User: A glutamate on a short helix stands out at this site, with nanobody side chains gathered around it. The target is an (S)-ureidoglycine aminohydrolase cupin domain-containing protein from Micrococcales.

Target sequence: MAHTETPAHLAAGAVTDTLALELPLEQLPAEEVRAGAPRAGATDIDAGPGLELGVWEMTEGTAVDVEADECFVVLRGSATVTIFSDGDEPDAVLELGPGSLGRLAAGMRTEWVIHEDLRKVYILPVG

Starting nanobody: EVQLVESGGGVVQPGGSLRLSCVASRISIDKLFMAWYRQTPGNQRDWLATIFSEDETNYADSVKGRFTVSRDNAKNTVYLQMNSLRPEDTALYYCRDILYDYWGQGTLVTVSS

This is the structural model for those sequences.
Amino acid sequence: MAHTETPAHLAAGAVTDTLALELPLEQLPAEEVRAGAPRAGATDIDAGPGLELGVWEMTEGTAVDVEADECFVVLRGSATVTIFSDGDEPDAVLELGPGSLGRLAAGMRTEWVIHEDLRKVYILPVG
Amino acid sequence: EVQLVESGGGVVQPGGSLRLSCVASRISIDKLFMAWYRQTPGNQRDWLATIFSEDETNYADSVKGRFTVSRDNAKNTVYLQMNSLRPEDTALYYCRDILYDYWGQGTLVTVSS
Repeated sequence: MAHTETPAHLAAGAVTDTLALELPLEQLPAEEVRAGAPRAGATDIDAGPGLELGVWEMTEGTAVDVEADECFVVLRGSATVTIFSDGDEPDAVLELGPGSLGRLAAGMRTEWVIHEDLRKVYILPVG
Repeated sequence: EVQLVESGGGVVQPGGSLRLSCVASRISIDKLFMAWYRQTPGNQRDWLATIFSEDETNYADSVKGRFTVSRDNAKNTVYLQMNSLRPEDTALYYCRDILYDYWGQGTLVTVSS
């Protein structure tokens, strides 16, 4: 899923309430949706060069994606994420809830089953 | 290199049926999420159907009840069964792997009396 661009600036010495941010949620493309009518969206937070940081949300439903590199912390909600194996190994299954710290690698094929609208902070180095 | 190759297009009368095939090479389709699209001249490609893991499927409203997507993992092939065809179904039909964004070349379906 692509990050949407509505940057918010975070200056040194400042804080932002990531739970209170308004995100521009849009319906996910129909071809990616297995169940429900989930909406998703993201807002990048500009905290300086060399870092991609932001907030993402997906509402109840099931959709598939190919991931980018990122770490994330779940702020609210719950989901079951399947990471599909390329070989004969079993798929990985992640159970996410508030406080979950996760890591995704570029190219992972995933299915996100959102049980309760899920908001996460994501962070990755760029450049 | 991964390739998707569609076939089965042709000319058919209104009310008729066709089955399109999409054969994949160099990747196993049981790990993919395959979708069918169609395109008429001057328009964007329209999504028609996706087949997910465990053969779960979803369809665009315009084709529900008339089109069925399925797959045969042994033949590494995804199918689109098109029934009750109408002249407005005339289009170039594509298969796509929505996760890795591989596209086939398209197969032409013409529905005319």

How do they meet?

Reply: All structures and effects here come from computational assessment of the interface, not from experiment. Numbering runs sequentially along each chain, without an antibody scheme.

That glutamate is the target's Glu31, held by the nanobody's Trp47, Thr50, Arg96 and Ile98. In CDR2, Phe52 lies against the target's Glu32, Val33, Arg34 and Val64. CDR1 reaches target Val64, Phe84, Asp91 and Arg109, while CDR3 also leans on Arg109.

User: The first design makes S53R in CDR2 and I98V in CDR3. Ser53 grazes target Arg34, Phe84 and Glu111, while Ile98 rests on target Glu31 and Glu32. What happens?

Reply: The pair is predicted to be beneficial and becomes the current lead. Arg53 packs against target Phe84, forms a salt bridge with Asp91 and hydrogen-bonds through its backbone to Arg34. Val98 keeps only target Glu31, which the nanobody's Tyr37 now also touches. Arginine's reach and charge plausibly help, though neither mutation is isolated.

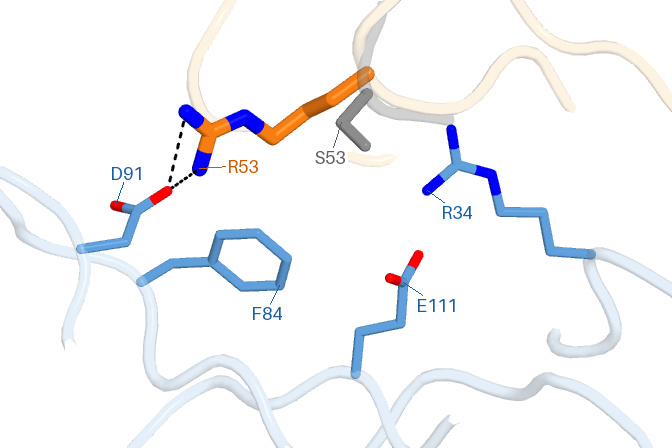
S53R, with the old side chain gray, the new one orange, and target Arg34, Phe84, Asp91 and Glu111 blue. Dashes in these pictures mark polar contacts in a single prediction; a bond that most other predictions lack is treated as absent in the text.

User: What about E54D with Y100R? Glu54 in CDR2 has no steady partner, and Tyr100 in CDR3 packs and hydrogen-bonds with target Arg109.

Reply: The predicted effect is neutral, so the lead stays. Asp54 pairs with target Arg34, and Arg100 with target Asp86. However, Arg100 sits near the like-charged Arg109, and the nanobody's Glu56 and Asp97 lose their salt bridges. Gains and losses may cancel.

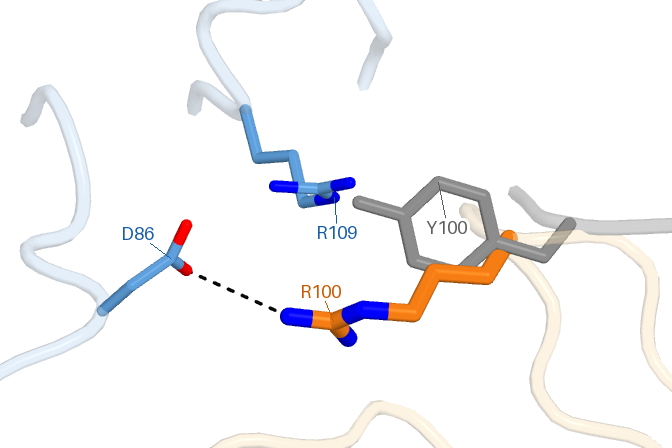
Y100R beside target Asp86 and Arg109.

User: And E56D with D97N? Glu56 in CDR2 packs and forms a salt bridge with target Arg34, while Asp97 in CDR3 pairs with target Arg109.

Reply: These are predicted to be strongly deleterious. The shorter Asp56 keeps its bridge but loses the packing, and uncharged Asn97 finds no steady partner. Both losses may matter, though they hardly explain so large a drop.

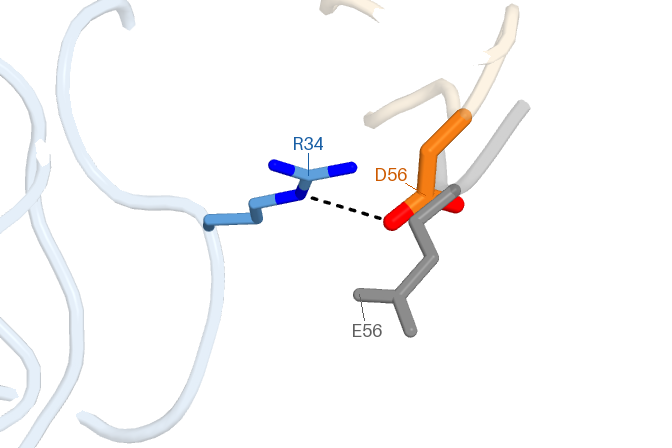
E56D next to target Arg34.

User: Suppose we make L32K and V98N. Leu32 in CDR1 just brushes target Arg109, and Val98 sits against target Glu31.

Reply: The prediction is strongly deleterious, with no reliable docked arrangement to inspect. Lysine might be repelled by target Arg109, or polar asparagine might replace valine's packing poorly.

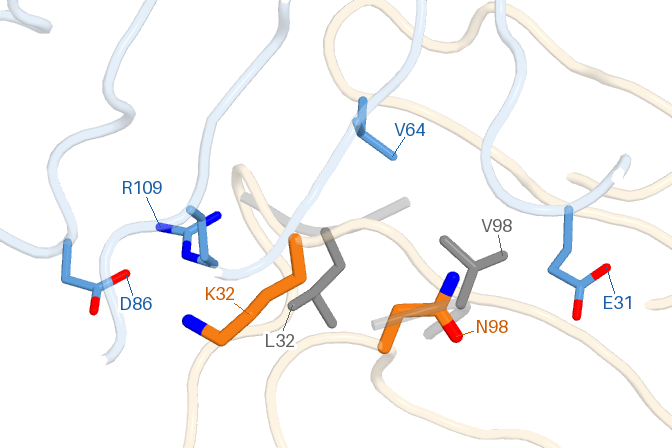
V98N and L32K with target Glu31, Val64, Asp86 and Arg109.

User: How do F33Y, T50I and R96K fare? Phe33 in CDR1 contacts target Val64, Phe84 and Arg109. Thr50 in CDR2 hydrogen-bonds to the backbone of target Glu31, and Arg96 in CDR3 pairs with its side chain.

Reply: Together they are predicted to be highly deleterious. Tyr33 gains a hydrogen bond to target Glu111, but Ile50 has no hydroxyl to offer Glu31, Lys96 makes no lasting contact, and the nanobody's Tyr37 lets go too. Dismantling the network around that glutamate is the likely cost.

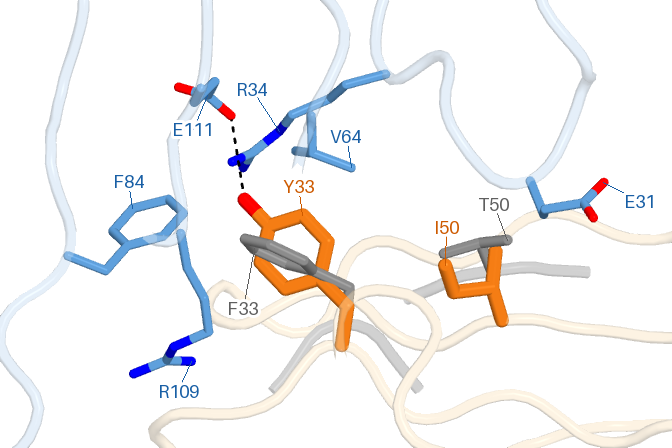
F33Y and T50I among target Glu31, Arg34, Val64, Phe84, Arg109 and Glu111.

User: Take F52Q and R53M. Phe52 covers target Glu32 through Arg34 plus Val64, and Arg53 engages target Arg34, Phe84 and Asp91.

Reply: A large deleterious effect is predicted, and the nanobody cannot be placed with confidence. Glutamine lacks the broad ring and methionine lacks the charge, so CDR2 probably loses both packing and ion pairing.

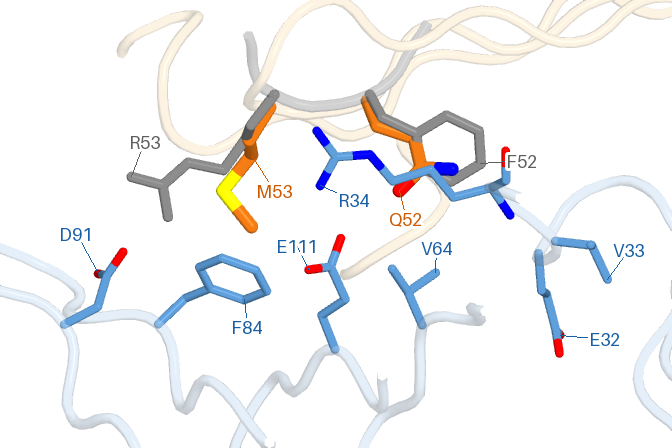
F52Q and R53M overlaid on the lead's pose, with target Glu32, Val33, Arg34, Val64, Phe84, Asp91 and Glu111.

User: What of L32Y, R53S and Y100F? Leu32 grazes target Arg109, Arg53 bridges to target Asp91, and Tyr100 hydrogen-bonds to target Arg109.

Reply: This combination is predicted to be neutral and is not kept. Ser53 retains only target Phe84, and Phe100 scarcely reaches Arg109. Meanwhile, Tyr32 hydrogen-bonds to target Asp86 and packs against Arg109, and the nanobody's Lys31 takes over the Asp91 salt bridge. CDR1 seems to compensate.

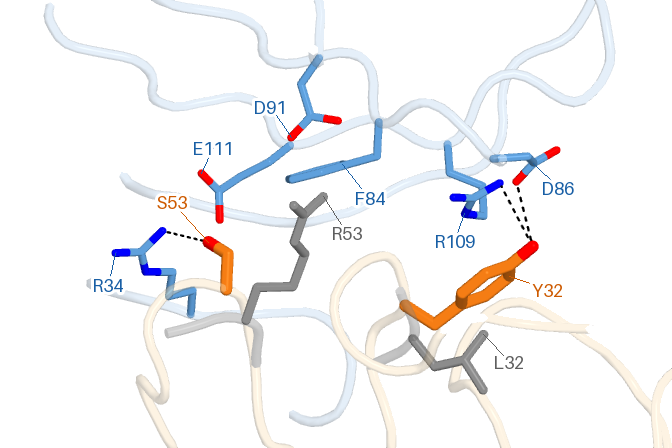
R53S and L32Y with target Arg34, Phe84, Asp86, Asp91, Arg109 and Glu111.

User: Consider F33L with F52R. Both phenylalanines touch target Val64, with Phe33 also on target Phe84 and Arg109, and Phe52 on target Glu32 through Arg34.

Reply: The change is predicted to be severely deleterious, and no dependable complex emerges. Arginine at 52 would put positive charge beside target Arg34 and nonpolar Val64, a plausible problem. Leucine's share is unknown.

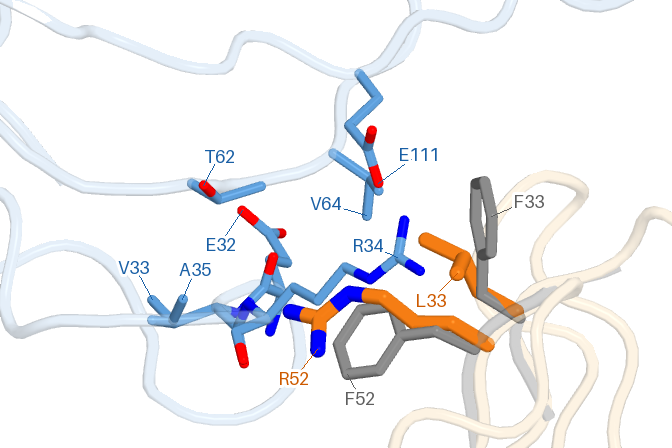
F52R and F33L overlaid on the lead's pose, with target Glu32 through Ala35, Thr62, Val64 and Glu111.

User: And R53Y with V98I? Arg53 holds target Phe84 and Asp91, and Val98 touches target Glu31.

Reply: They are predicted to be deleterious. Tyr53 still packs against target Phe84 but offers Asp91 only a hydrogen bond. Ile98 regains target Glu32, while the nanobody's Tyr37 loses its packing and Asp97 its salt bridge. A neutral hydroxyl may be a weaker partner for aspartate than arginine is.

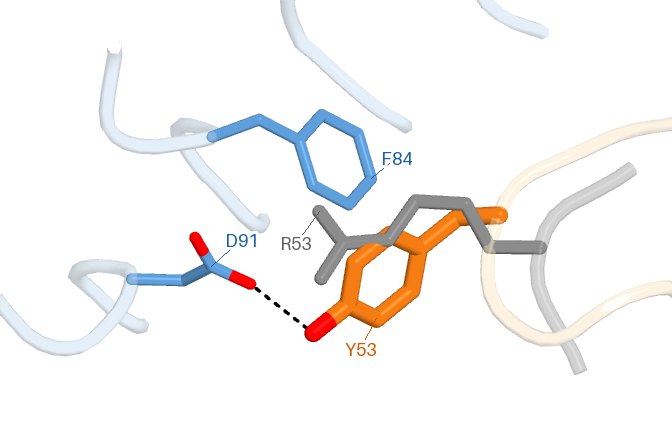
R53Y beside target Phe84 and Asp91.

User: What follows from E56W and V98K? Glu56 pairs with target Arg34, and Val98 lies on target Glu31.

Reply: The predicted result is strongly deleterious, without a trustworthy pose. Lysine might seem suited to the target's glutamates, but position 98 may need compact nonpolar packing instead. Tryptophan's bulk could equally be responsible.

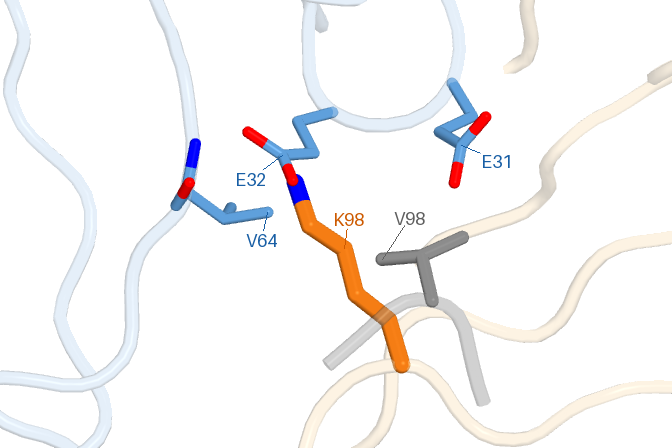
V98K overlaid on the lead's pose, with target Glu31, Glu32 and Val64.

User: Now K31R, F52E and N58L. Lys31 in CDR1 hydrogen-bonds with target Gly87 and Arg109, Phe52 spans target Glu32 through Arg34 and Val64, and Asn58 in CDR2 bonds to the backbone of target Val33.

Reply: This design is predicted to be highly deleterious, and its placement is uncertain. Glu52 would replace a ring with negative charge near target Glu32, and leucine cannot make asparagine's side-chain hydrogen bond. Either could contribute, while Arg31's part is unclear.

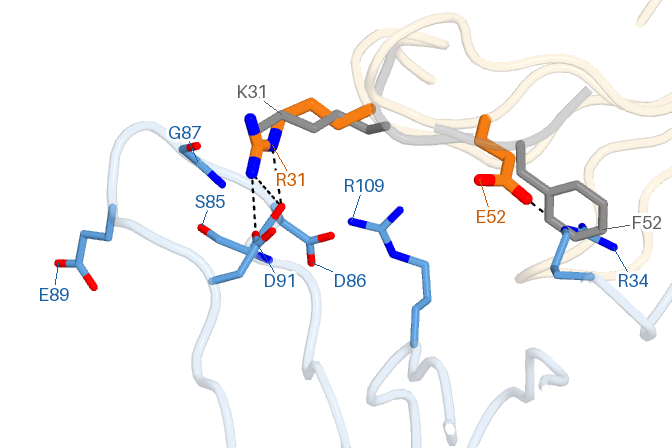
F52E and K31R with target Arg34, Ser85, Asp86, Gly87, Glu89, Asp91 and Arg109.

User: How about F33I, E54D and D55G? Phe33 packs against target Val64, Phe84 and Arg109, while Glu54 and Asp55 in CDR2 have no steady partners.

Reply: The trio is predicted to be beneficial, and all three enter the current lead. Ile33 keeps target Val64 and Phe84, Asp54 bridges to target Arg34, and Gly55 makes no stable contact. Isoleucine may fit the nonpolar patch neatly, and glycine may ease the loop's turn, but credit cannot be divided. The nanobody's Glu56 and Asp97 lose their salt bridges, so those appear dispensable.

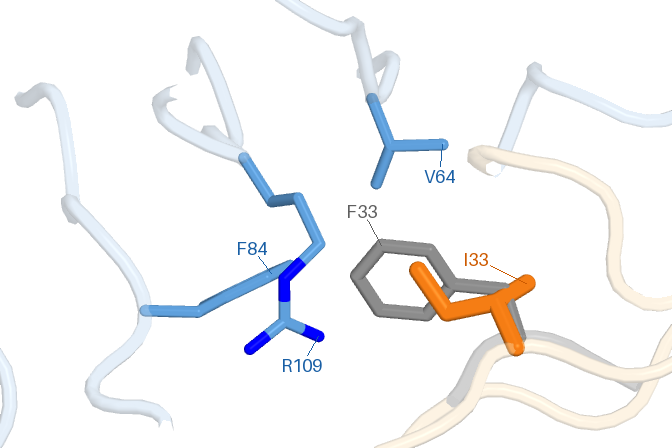
F33I against target Val64, Phe84 and Arg109.

User: From that lead, what do I33V and F52I do? Ile33 sits on target Val64 and Phe84, and Phe52 on target Glu32 through Arg34 and Val64.

Reply: They are predicted to be severely deleterious, leaving no convincing pose. Both side chains remain nonpolar but shrink, which suggests that this patch needs filling and that hydrophobicity alone is insufficient.

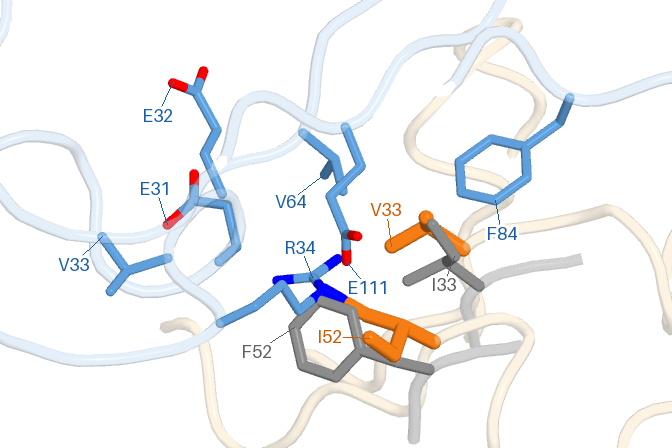
F52I and I33V with target Glu31 through Arg34, Val64, Phe84 and Glu111.

User: And T50D with R53S? Thr50 bonds to the backbone of target Glu31. Arg53 engages target Phe84 and Asp91, close to the like-charged Arg109.

Reply: A strongly deleterious outcome is predicted, with no confidently modelled complex. Ser53 appears in an earlier neutral design, so suspicion leans toward Asp50, which would bring negative charge to target Glu31. The backgrounds differ, however.

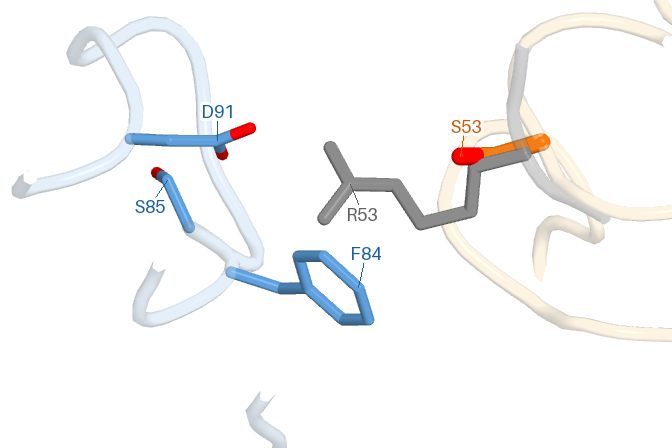
R53S overlaid on the lead's pose, with target Phe84, Ser85 and Asp91.

User: What about K31R and I33P? Lys31 hydrogen-bonds to the backbone of target Gly87, and Ile33 touches target Val64 and Phe84.

Reply: The prediction is deleterious. Arg31 bonds to the backbone of target Ser85 instead, and Pro33 keeps Val64 but loses Phe84. That lost packing, or proline's constraint on the backbone, may outweigh new contacts from the nanobody's Leu32 and Tyr100.

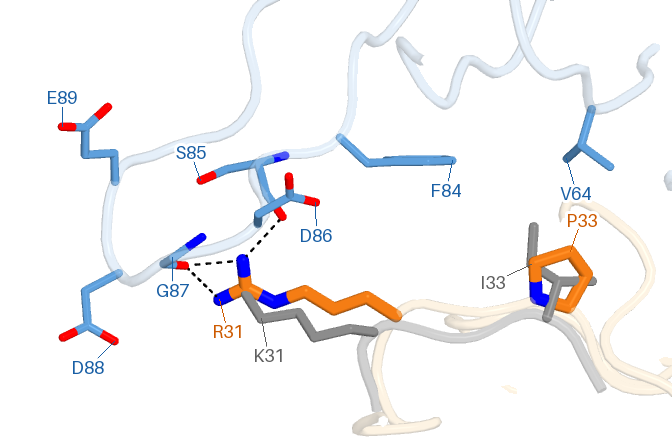
K31R and I33P with target Val64 and Phe84 through Glu89.

User: Take D54Y and R96Y. Asp54 forms a salt bridge with target Arg34, and Arg96 forms one with target Glu31.

Reply: These are predicted to be strongly deleterious. Tyr54 hydrogen-bonds to target Asp91, and Tyr96 only skims Glu31, so both bridges disappear. Earlier leads manage without a bridge from position 54, making Arg96 the likelier costly loss.

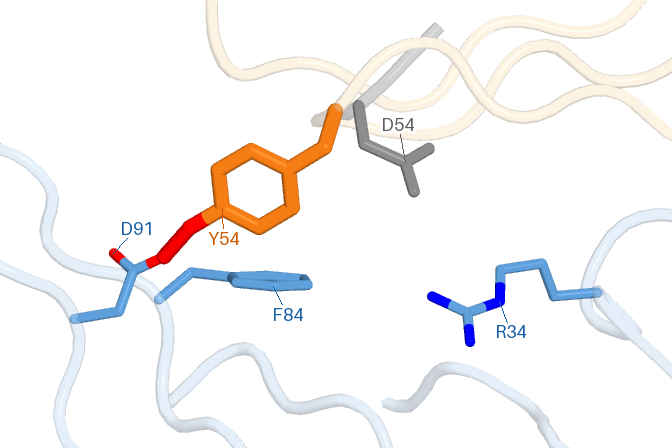
D54Y near target Arg34, Phe84 and Asp91.

User: What happens with L32Y and E56T? Leu32 now has no steady contact, and Glu56 simply packs against target Arg34.

Reply: The mutations are predicted to be beneficial, and both join the current lead. Tyr32 lightly touches target Asp86, and Thr56 preserves the Arg34 packing. The nanobody's Leu99 gains a backbone hydrogen bond to target Arg109, while Tyr100 loses its own bond there. These small shifts do not clearly explain the gain.

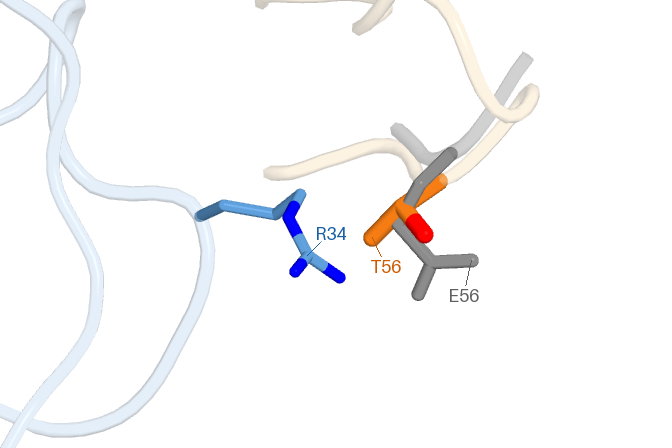
E56T beside target Arg34.

User: And I33Y with R53V? Ile33 rests on target Val64 and Phe84, and Arg53 on target Phe84 and Asp91.

Reply: The predicted effect is highly deleterious. Tyr33 keeps its packing and bonds to the backbone of target Thr110, while Val53 retains Phe84 but loses the salt bridge. The nanobody's Leu99 loses contact with target Phe84 and its bond to Arg109, and Tyr100 releases target Asp86. The larger tyrosine may displace CDR3, compounding the lost charge.

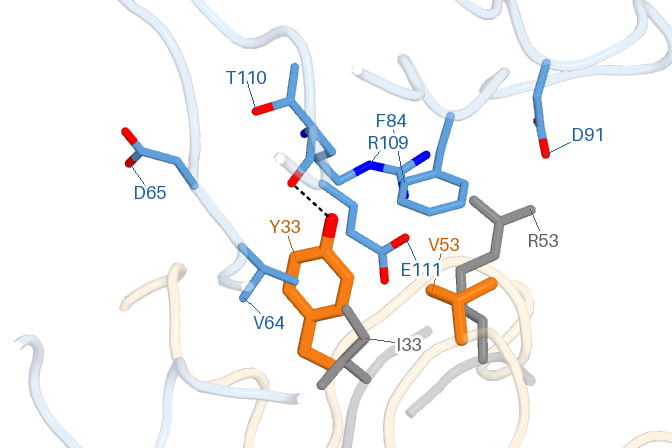
I33Y and R53V with target Val64, Asp65, Phe84, Asp91, Arg109, Thr110 and Glu111.

User: Which design comes out best overall?

Reply: The one carrying L32Y, F33I, S53R, E54D, D55G, E56T and I98V. Its predicted interface is confident and far better than the starting one.

Final nanobody: EVQLVESGGGVVQPGGSLRLSCVASRISIDKYIMAWYRQTPGNQRDWLATIFRDGTTNYADSVKGRFTVSRDNAKNTVYLQMNSLRPEDTALYYCRDVLYDYWGQGTLVTVSS

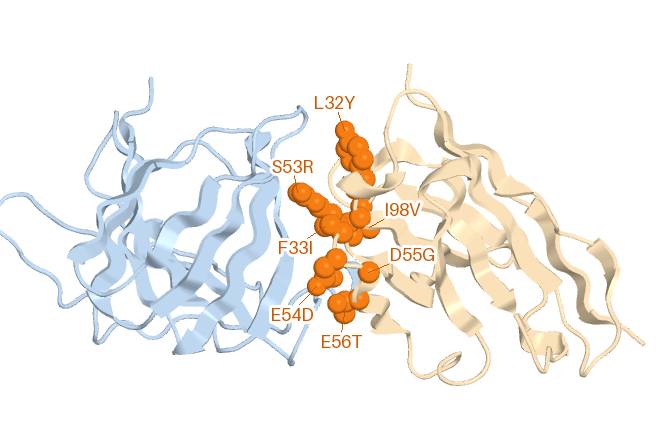
The whole final complex, with the target pale blue, the nanobody pale orange and side chains that differ from the start as orange spheres.

User: What does this target want from a binder?

Reply: The predictions favor surrounding target Glu31 with the nanobody's Arg96 for charge, Tyr37 and Thr50 for hydrogen bonds, and Trp47 for packing. Nearby, they favor the ring of Phe52, with Asn58 bonding to the backbone of target Val33.

The target's Val64 and Phe84 suit nonpolar side chains, supplied by Ile33 and Leu99. Target Asp91 appears to want a positive partner, here Arg53. Target Arg34 takes Asp54 and packs against Thr56, while Tyr100 links target Asp86 and Arg109.

Since mutations always come in groups, individual preferences remain inferences. The predictions argue against replacing Phe52, Thr50 or Arg96, against tyrosine or proline at 33, and against asparagine or lysine at 98. An added hydrogen bond is not enough when established packing or key salt bridges are lost.